# Engineering a nanobody against a HigA family antidote protein

The target was the addiction module antidote protein, HigA family, from the Terrabacteria group.

Target sequence: MNIMANIRRFHPGMYIKETLEAMEMTAREFSARTGIYERTLSAIINGNEDITFDIAYKLSLYFYNSVNYWTNLQNQYNLYTYEIESEKEL

Starting nanobody, numbered sequentially rather than by an antibody scheme: QVKLEESGGGLVQAGGSLRLSCAASGSTDSINVMGWFRQAPGKEREFVADIMIRTGSTYYADSVKGRFTIYRDNYKNTVYLQMNSLKPEDTAVYYCNAFVFDTRKKYWGQGTQVTVSS

Structure prediction before any mutation:
């Protein structure tokens, strides 16, 4: 199985989870630094909530990258999900 | 590919001050966060302070708030930790670290000893 061909099927919260693990930083600690509520951050990491524009902005300030980096991750996941649901209707 | 060199540690009496420096070299343009951790003998490493390099936003452990100040020198890729009102409990090896988001890599210095005598 080609895992690289399946990267977009992962909720973008997975990227945040892996980044926090690499930083050795807890969700609570990251919440304090970014201003993202801990409950919201946990929901995103667990795949239960989307990265909204507000969240993407806060992440971009902390990591000093573009808002589009984060919104594109969410958009790719949303497109993947839409494609899977569309295939089931056919 | 990032190297970190700490300096400024030493022996100081309680109530005194020290300033630690951490100079980054190598691929420094992509460093997002730099900071300080410390480890006393027989204890786990603990967070002290960090700074977001591009924005200057800072965060402190509760145990050092009001006594320690982290700041940066944009021209020298150097981060400083000003430590005032030092206590014997601050005695530890202090480690500089840096995080690079693009590679998800964390880099550590070799550490500098701070000893606070009563």
């Amino acid at each position: 199985m080609n895992i690289m061909a399946n990267i977009r099927r992962f909720h973008p919260g997975m990227y945040i989870k892996e980044t926090l693990e690499a930083m050795e930083m807890t969700a609570r600690e990251f919440s304090a630094r970014t201003g993202i509520y801990e409950r919201t951050l946990s929901a995103i990491i667990n795949g239960n909530e989307d990265i909204t524009f507000d969240i993407a902005y806060k992440l971009s300030l902390y990591f000093y990258n573009s808002v589009n980096y984060w919104t594109n991750l969410q958009n790719q996941y949303n497109l993947y999900t839409y494609e899977i649901e569309s295939e089931k209707e056919l | 590919q990032v190297k970190l060199e700490e300096s400024g540690g030493g022996l100081v009496q309680a109530g005194g001050s020290l300033r630690l420096s951490c100079a980054a070299s190598g691929s420094t343009d992509s460093i997002n966060v730099m900071g300080w951790f410390r480890q006393a003998p027989g204890k786990e490493r603990e967070f002290v302070a960090d700074i977001m390099i591009r924005t200057g936003s800072t965060y402190y452990a509760d145990s050092v708030k009001g006594r320690f100040t982290i700041y940066r020198d944009n021209y020298k890729n150097t981060v400083y930790l000003q430590m005032n009102s030092l206590k014997p409990e601050d005695t530890a090896v202090y480690y500089c670290n840096a995080f690079v988001f693009d590679t998800r890599k964390k880099y550590w210095g070799q550490g500098t000893q701070v000893t606070v005598s009563s």

All structures and binding effects described here were predicted by computation, not measured in a laboratory.

## The CDR2 and CDR3 contacts

The first mutant, D50W/K106R, was built on the starting nanobody, the initial template. In CDR2, D50 had formed a salt bridge with target R33. In CDR3, K106 had packed against target M23, hydrogen-bonded to its backbone and paired with target E24. The mutant ranked far lower, and no reliable complex could be modelled. Replacing a charge partner with a bulky indole was a plausible cause, but the effects of the two substitutions could not be separated.

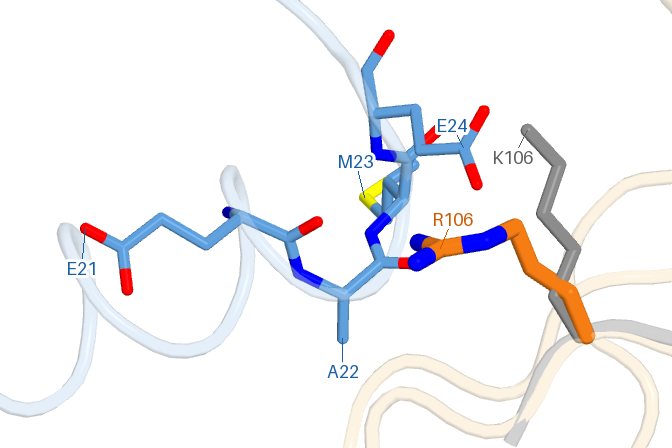
K106R laid onto the template's pose, with the old side chain gray, the new one orange and target E21, A22, M23 and E24 blue. Here and below, any dashes link polar atoms that lie close in one sampled model; the text counts only contacts that most of the models share.

Y59G/F101W changed two aromatic residues: Y59 in CDR2, which had rested on target A32 and R33, and F101 in CDR3, which had sat against target T19, F63, Y69 and W70. The pair was expected to reduce affinity greatly. No dependable binding arrangement emerged. Glycine may have given up useful packing, tryptophan may have been too large, or both.

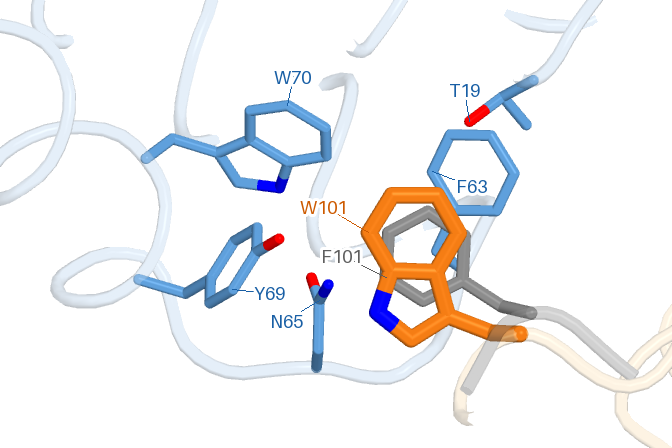
F101W among target T19, F63, N65, Y69 and W70.

T55S removed a methyl group from a CDR2 residue that had only grazed target L61. The ranking was essentially unchanged, and the template kept its threonine. Serine made no persistent contact, suggesting that the methyl group had contributed little.

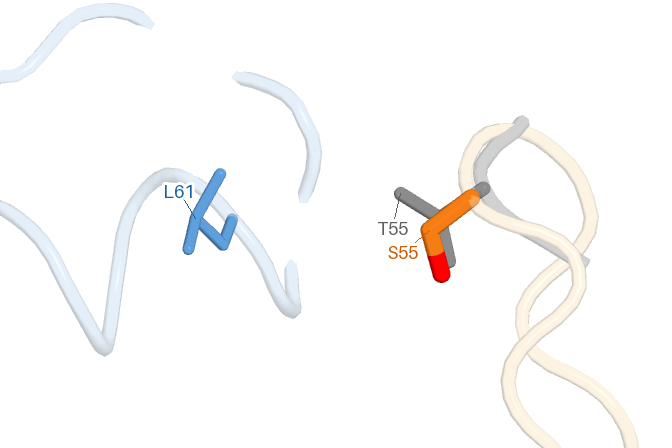
T55S beside target L61.

F101R put a charged side chain where phenylalanine had met target T19, F63, Y69 and W70. This mutant ranked far lower and could not be placed on the target with confidence. Although arginine can stack on aromatic rings, burying its charge in this largely nonpolar pocket probably cost too much.

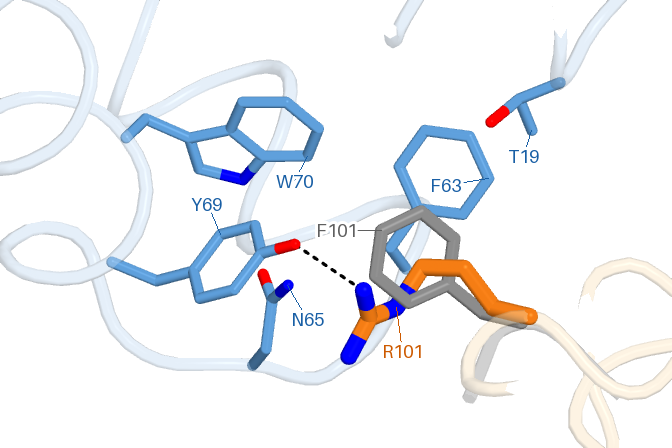
F101R with target T19, F63, Y69 and W70.

D50T exchanged the acidic partner of target R33 for a small neutral residue. It was expected to reduce affinity. The nanobody adopted a different pose, in which T50 touched target M23 and hydrogen-bonded to its backbone. The shift suggested that the salt bridge had helped to orient the binder, and it showed that new contacts need not mean a better design.

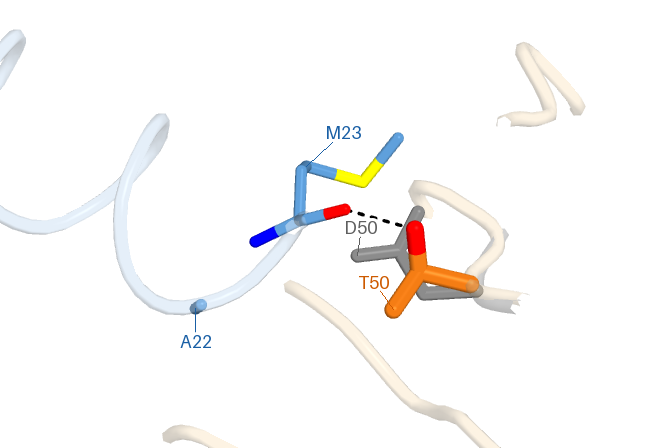
D50T near target A22 and M23, with the template laid onto the new pose.

K106E reversed the charge of the lysine that had engaged target M23 and E24. The result ranked far below the template, with no trustworthy model of the complex. Glutamate would be likely to repel target E24, and its carboxylate could not donate a hydrogen bond to the target backbone.

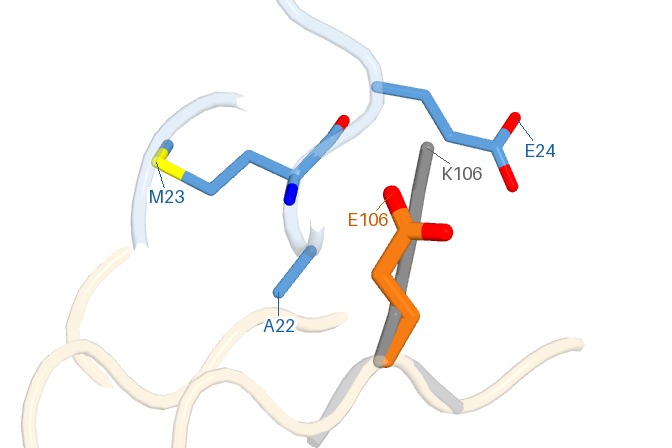
K106E laid onto the template's pose, beside target A22, M23 and E24.

R54H altered a CDR2 residue that had lain against target Y64. The substitution was expected to enhance affinity, and this mutant became the template. Histidine touched the same tyrosine, so the contacts alone did not explain the gain. A compact ring may have suited the aromatic surface better than a long, flexible, charged chain.

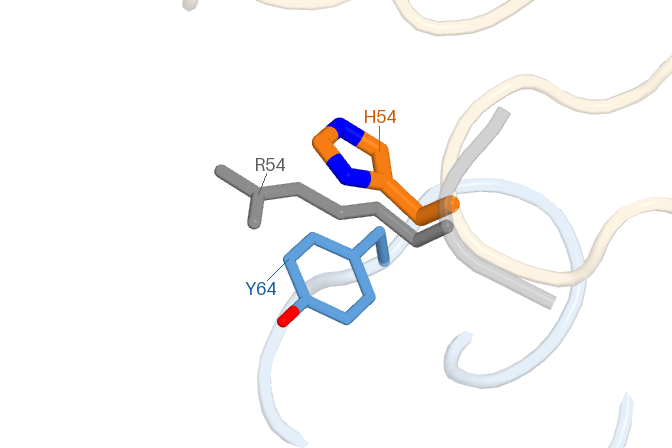
R54H next to target Y64.

## CDR3 around target T19

F101I introduced a smaller, branched side chain in place of the ring that had contacted target T19, F63, Y69 and W70. It ranked lower than the new template. Isoleucine packed against target T19, Y62 and F63, while binder R104 gave up packing on target T19 and formed a salt bridge with target E18. In this background, the new interactions apparently did not repay the loss of contact with target Y69 and W70.

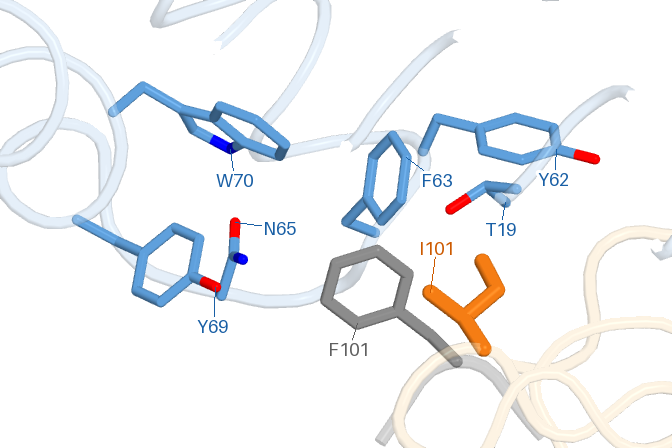
F101I among target T19, Y62, F63, Y69 and W70.

R104I replaced a CDR3 arginine that had both packed against and hydrogen-bonded to target T19. Predicted affinity stayed about level, and the substitution was not adopted. Isoleucine lay against target E18, while contacts from binder V33 to target Y62 and from binder Y59 to target A32 disappeared. The new packing seemed to offset the losses, implying that a positive charge was dispensable here.

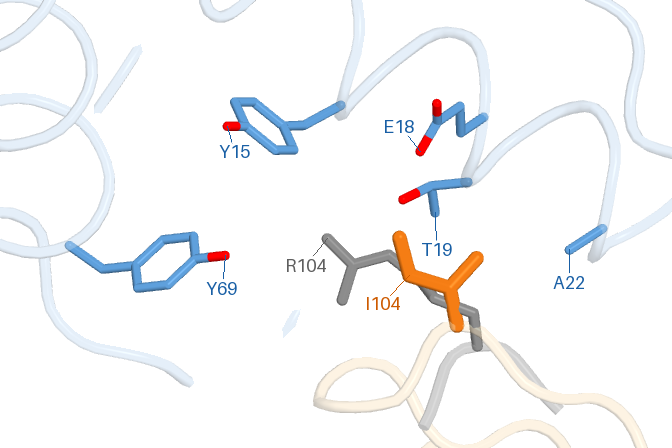
R104I with target Y15, E18, T19, A22 and Y69.

R104S placed a short polar residue at the same contact with target T19. The mutant ranked lower. Serine only brushed target Y15, T19 and A22, and binder K106 lost its salt bridge to target E24. Comparison with isoleucine suggested that position 104 needed enough bulk to rest against the target helix.

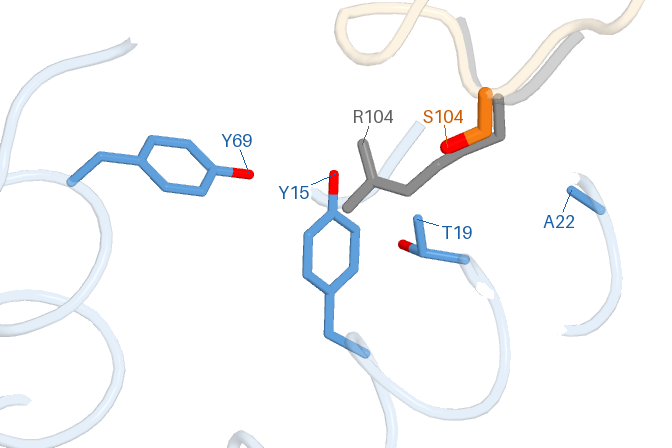
R104S near target Y15, T19, A22 and Y69.

## The salt bridges to target R33 and E24

D50E lengthened the partner of target R33 by one methylene group while preserving its charge. It ranked about equal to the template, which retained aspartate. Glutamate kept the salt bridge, packed against that arginine and hydrogen-bonded to target Y62, and binder F47 also gained contact with target R33. Taken with D50T, this suggested that negative charge mattered more than exact length.

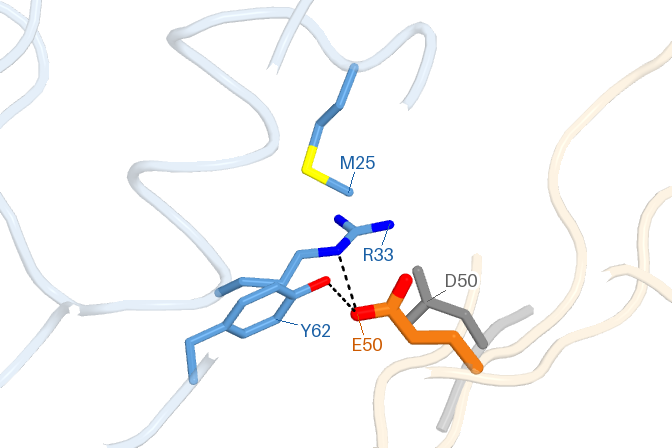
D50E with target M25, R33 and Y62.

K106A cut back the side chain that had lain along target M23, bonded to its backbone and paired with target E24. It was expected to reduce affinity sharply. Alanine scarcely reached target A22. Binder F37 and W108 picked up packing on target E24, and binder R104 shifted its packing from target T19 to Y15, without rescuing the design. Because alanine introduced no repulsion, the lysine's own interactions appeared to be important.

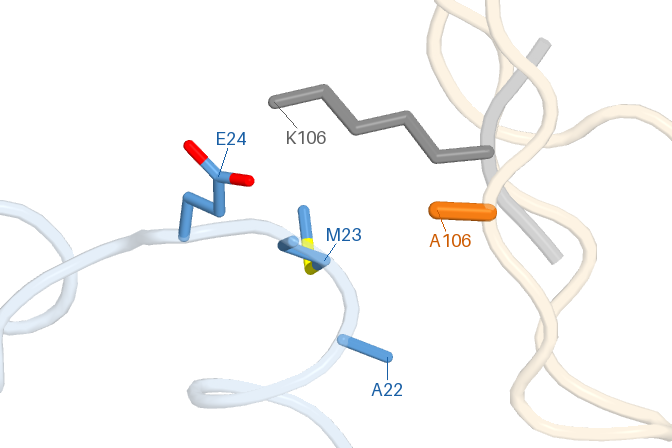
K106A beside target A22, M23 and E24.

## The binder's aromatic contacts

H54R/K105Q restored arginine where histidine had touched target Y64 and changed a CDR3 lysine that had made no lasting contact. The double mutant ranked lower. Arginine again lay against the tyrosine, and glutamine found no stable partner. The earlier R54H result pointed to the reversion as the likely cause, although an effect of K105Q could not be excluded.

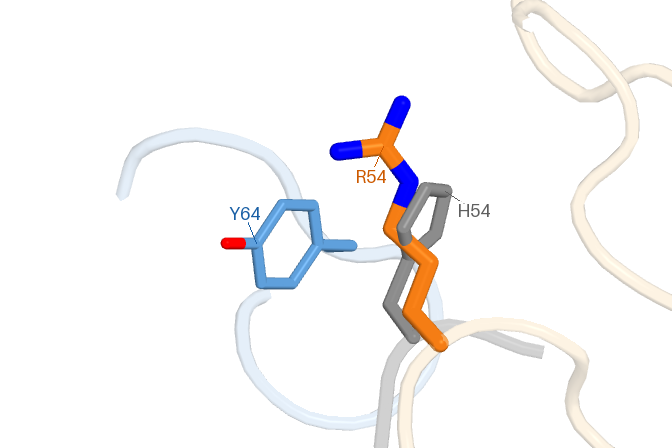
H54R next to target Y64.

F101S put a small hydroxyl-bearing residue in place of the ring nestled among target T19, F63, Y69 and W70. This change was expected to reduce affinity. Serine retained packing only with target F63, and binder R104 again paired with target E18. The pocket was probably left underfilled, though this was less damaging than introducing arginine.

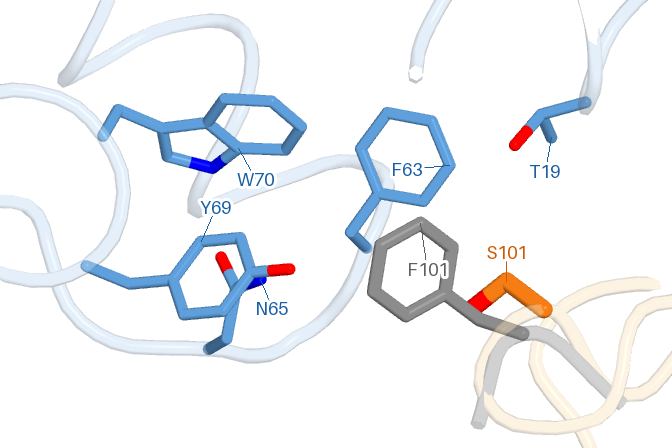
F101S among target T19, F63, Y69 and W70.

Y59E replaced the tyrosine that had covered target A32 and R33 with an acid. The mutant ranked far lower. Glutamate touched target R33 without forming a salt bridge and lost target A32, while binder V33 parted from target Y62. The site seemed to favor a broad ring over further negative charge, perhaps because binder D50 already paired with the arginine.

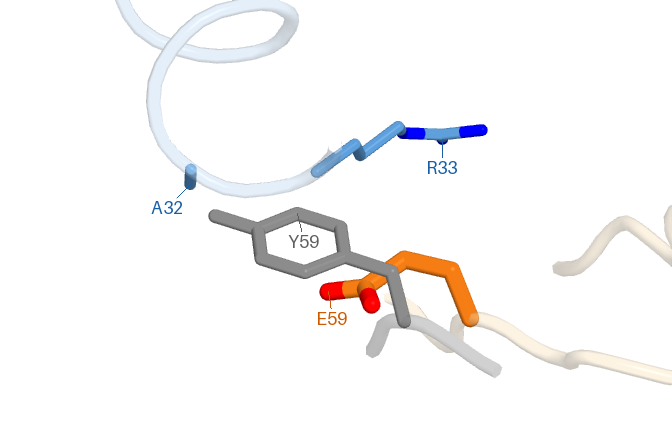
Y59E beside target A32 and R33.

## CDR3 at the aromatic pocket and adjoining helices

F101I/R104I combined two substitutions previously tried alone. F101 had occupied the pocket of target T19, F63, Y69 and W70, and R104 had packed against and hydrogen-bonded to target T19. Together they were expected to enhance affinity, and the mutant became the template.

Binder I101 packed against target Y15, T19, F63 and W70, with its backbone hydrogen-bonded to target Y15 and Y69. Binder I104 reached target M4, Y15 and E18, and several contacts shifted elsewhere. Since F101I alone had ranked lower and R104I alone had been neutral, the benefit belonged to the combination. Changing both residues may have let the loop settle differently against the target.

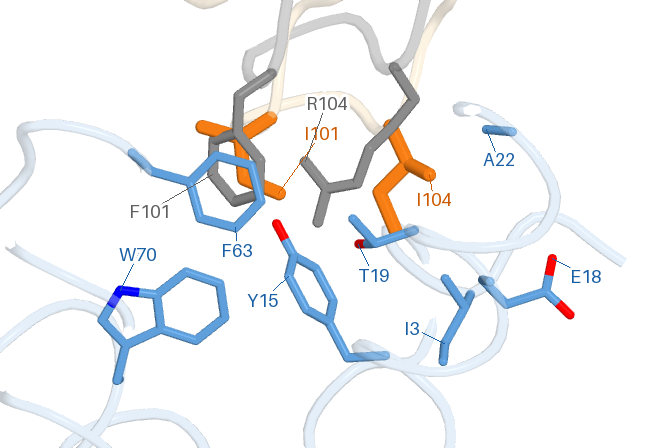
F101I/R104I with target Y15, E18, T19, F63 and W70.

I101L moved the branch point of the side chain that had contacted target Y15, T19, F63 and W70. It ranked higher and was carried forward as the template. Leucine traded packing on target T19 for Y69 and kept the backbone hydrogen bond to target Y15, though not that to Y69. Binder T55 gained contact with target Y64, while binder N32 lost its bond to the backbone of target F63. As the two isomers were alike in size and hydrophobicity, shape was the likely explanation.

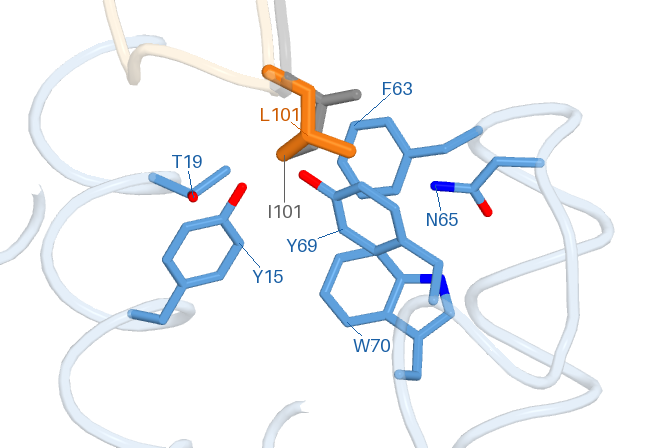
I101L among target Y15, T19, F63, Y69 and W70.

I104F introduced an aromatic ring where isoleucine had met target M4, Y15 and E18. The substitution was expected to reduce affinity greatly. Phenylalanine contacted target I3, Y15, E18 and T19, but binder L101 lost both its packing and its backbone hydrogen bond with target Y15. The rigid ring seemed to find room at the expense of its neighbor in the loop.

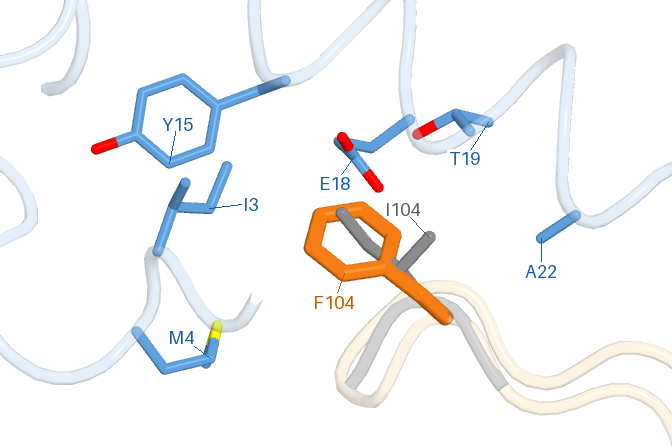
I104F with target I3, M4, Y15, E18 and T19.

## CDR2 along target L61 to Y64

M52D/T55Y changed a methionine that had packed against target Y62 and F63 and a threonine that had touched target Y64. The mutant ranked lower and was set aside. Tyrosine contacted target L61 and Y64 and hydrogen-bonded to the L61 backbone, and binder N32 regained its bond to target F63, but aspartate hardly reached target Y62. Losing methionine's nonpolar packing may have outweighed the gains, although neither substitution was tested alone.

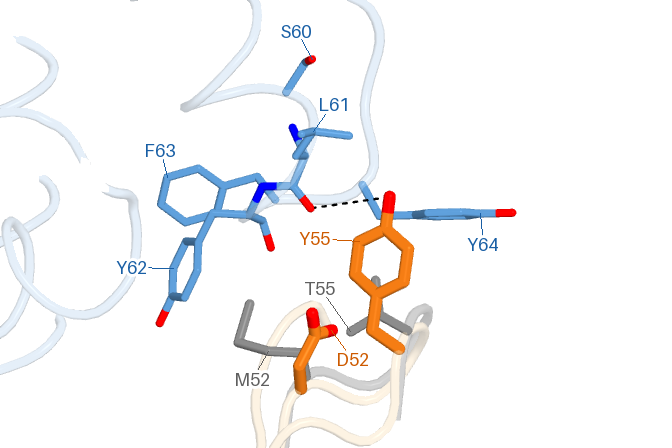
M52D/T55Y along target S60, L61, Y62, F63 and Y64.

## The complete interface

The best design was the template produced by I101L. It differed from the starting nanobody by R54H/F101L/R104I, ranked far higher than that design and had a confidently predicted interface.

Final sequence: QVKLEESGGGLVQAGGSLRLSCAASGSTDSINVMGWFRQAPGKEREFVADIMIHTGSTYYADSVKGRFTIYRDNYKNTVYLQMNSLKPEDTAVYYCNAFVLDTIKKYWGQGTQVTVSS

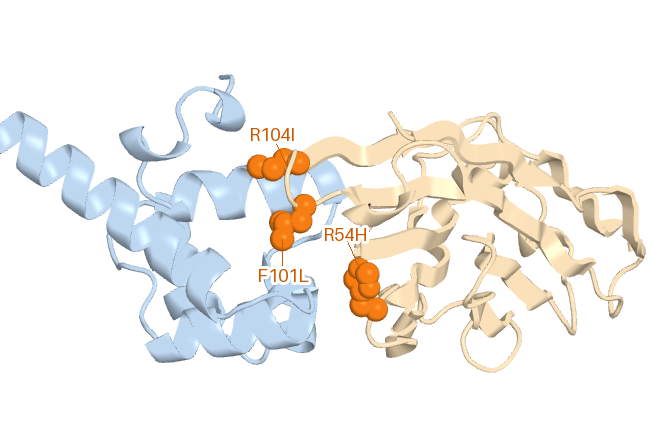
The final complex, with the target pale blue, the binder pale orange and the side chains changed by R54H/F101L/R104I as orange spheres.

In CDR3, the predictions favored medium-sized aliphatic residues at positions 101 and 104, chosen as a pair. Leucine at 101 fitted among target Y15, F63, Y69 and W70, and isoleucine at 104 lay against target M4, Y15 and E18. Binder F99 packed on target T19, A22 and M23, and binder D102 hydrogen-bonded to target Y69, although neither was varied.

Around this core, the predictions favored complementary charges: aspartate or glutamate at 50 for target R33, and lysine at 106 for target E24 and the adjacent backbone. Binder framework residues F37 and R45 also engaged target E24. In CDR2, the preferred residues were histidine at 54 against target Y64, tyrosine at 59 against target R33 and Y62 and, less certainly, methionine at 52 against target Y62 and F63.

The predictions disfavored removing the charge at 50, truncating the lysine or reversing its charge at 106, and placing an acid at 59. They also argued against arginine or serine at 101, and against a residue as small as serine or as broad and rigid as phenylalanine at 104.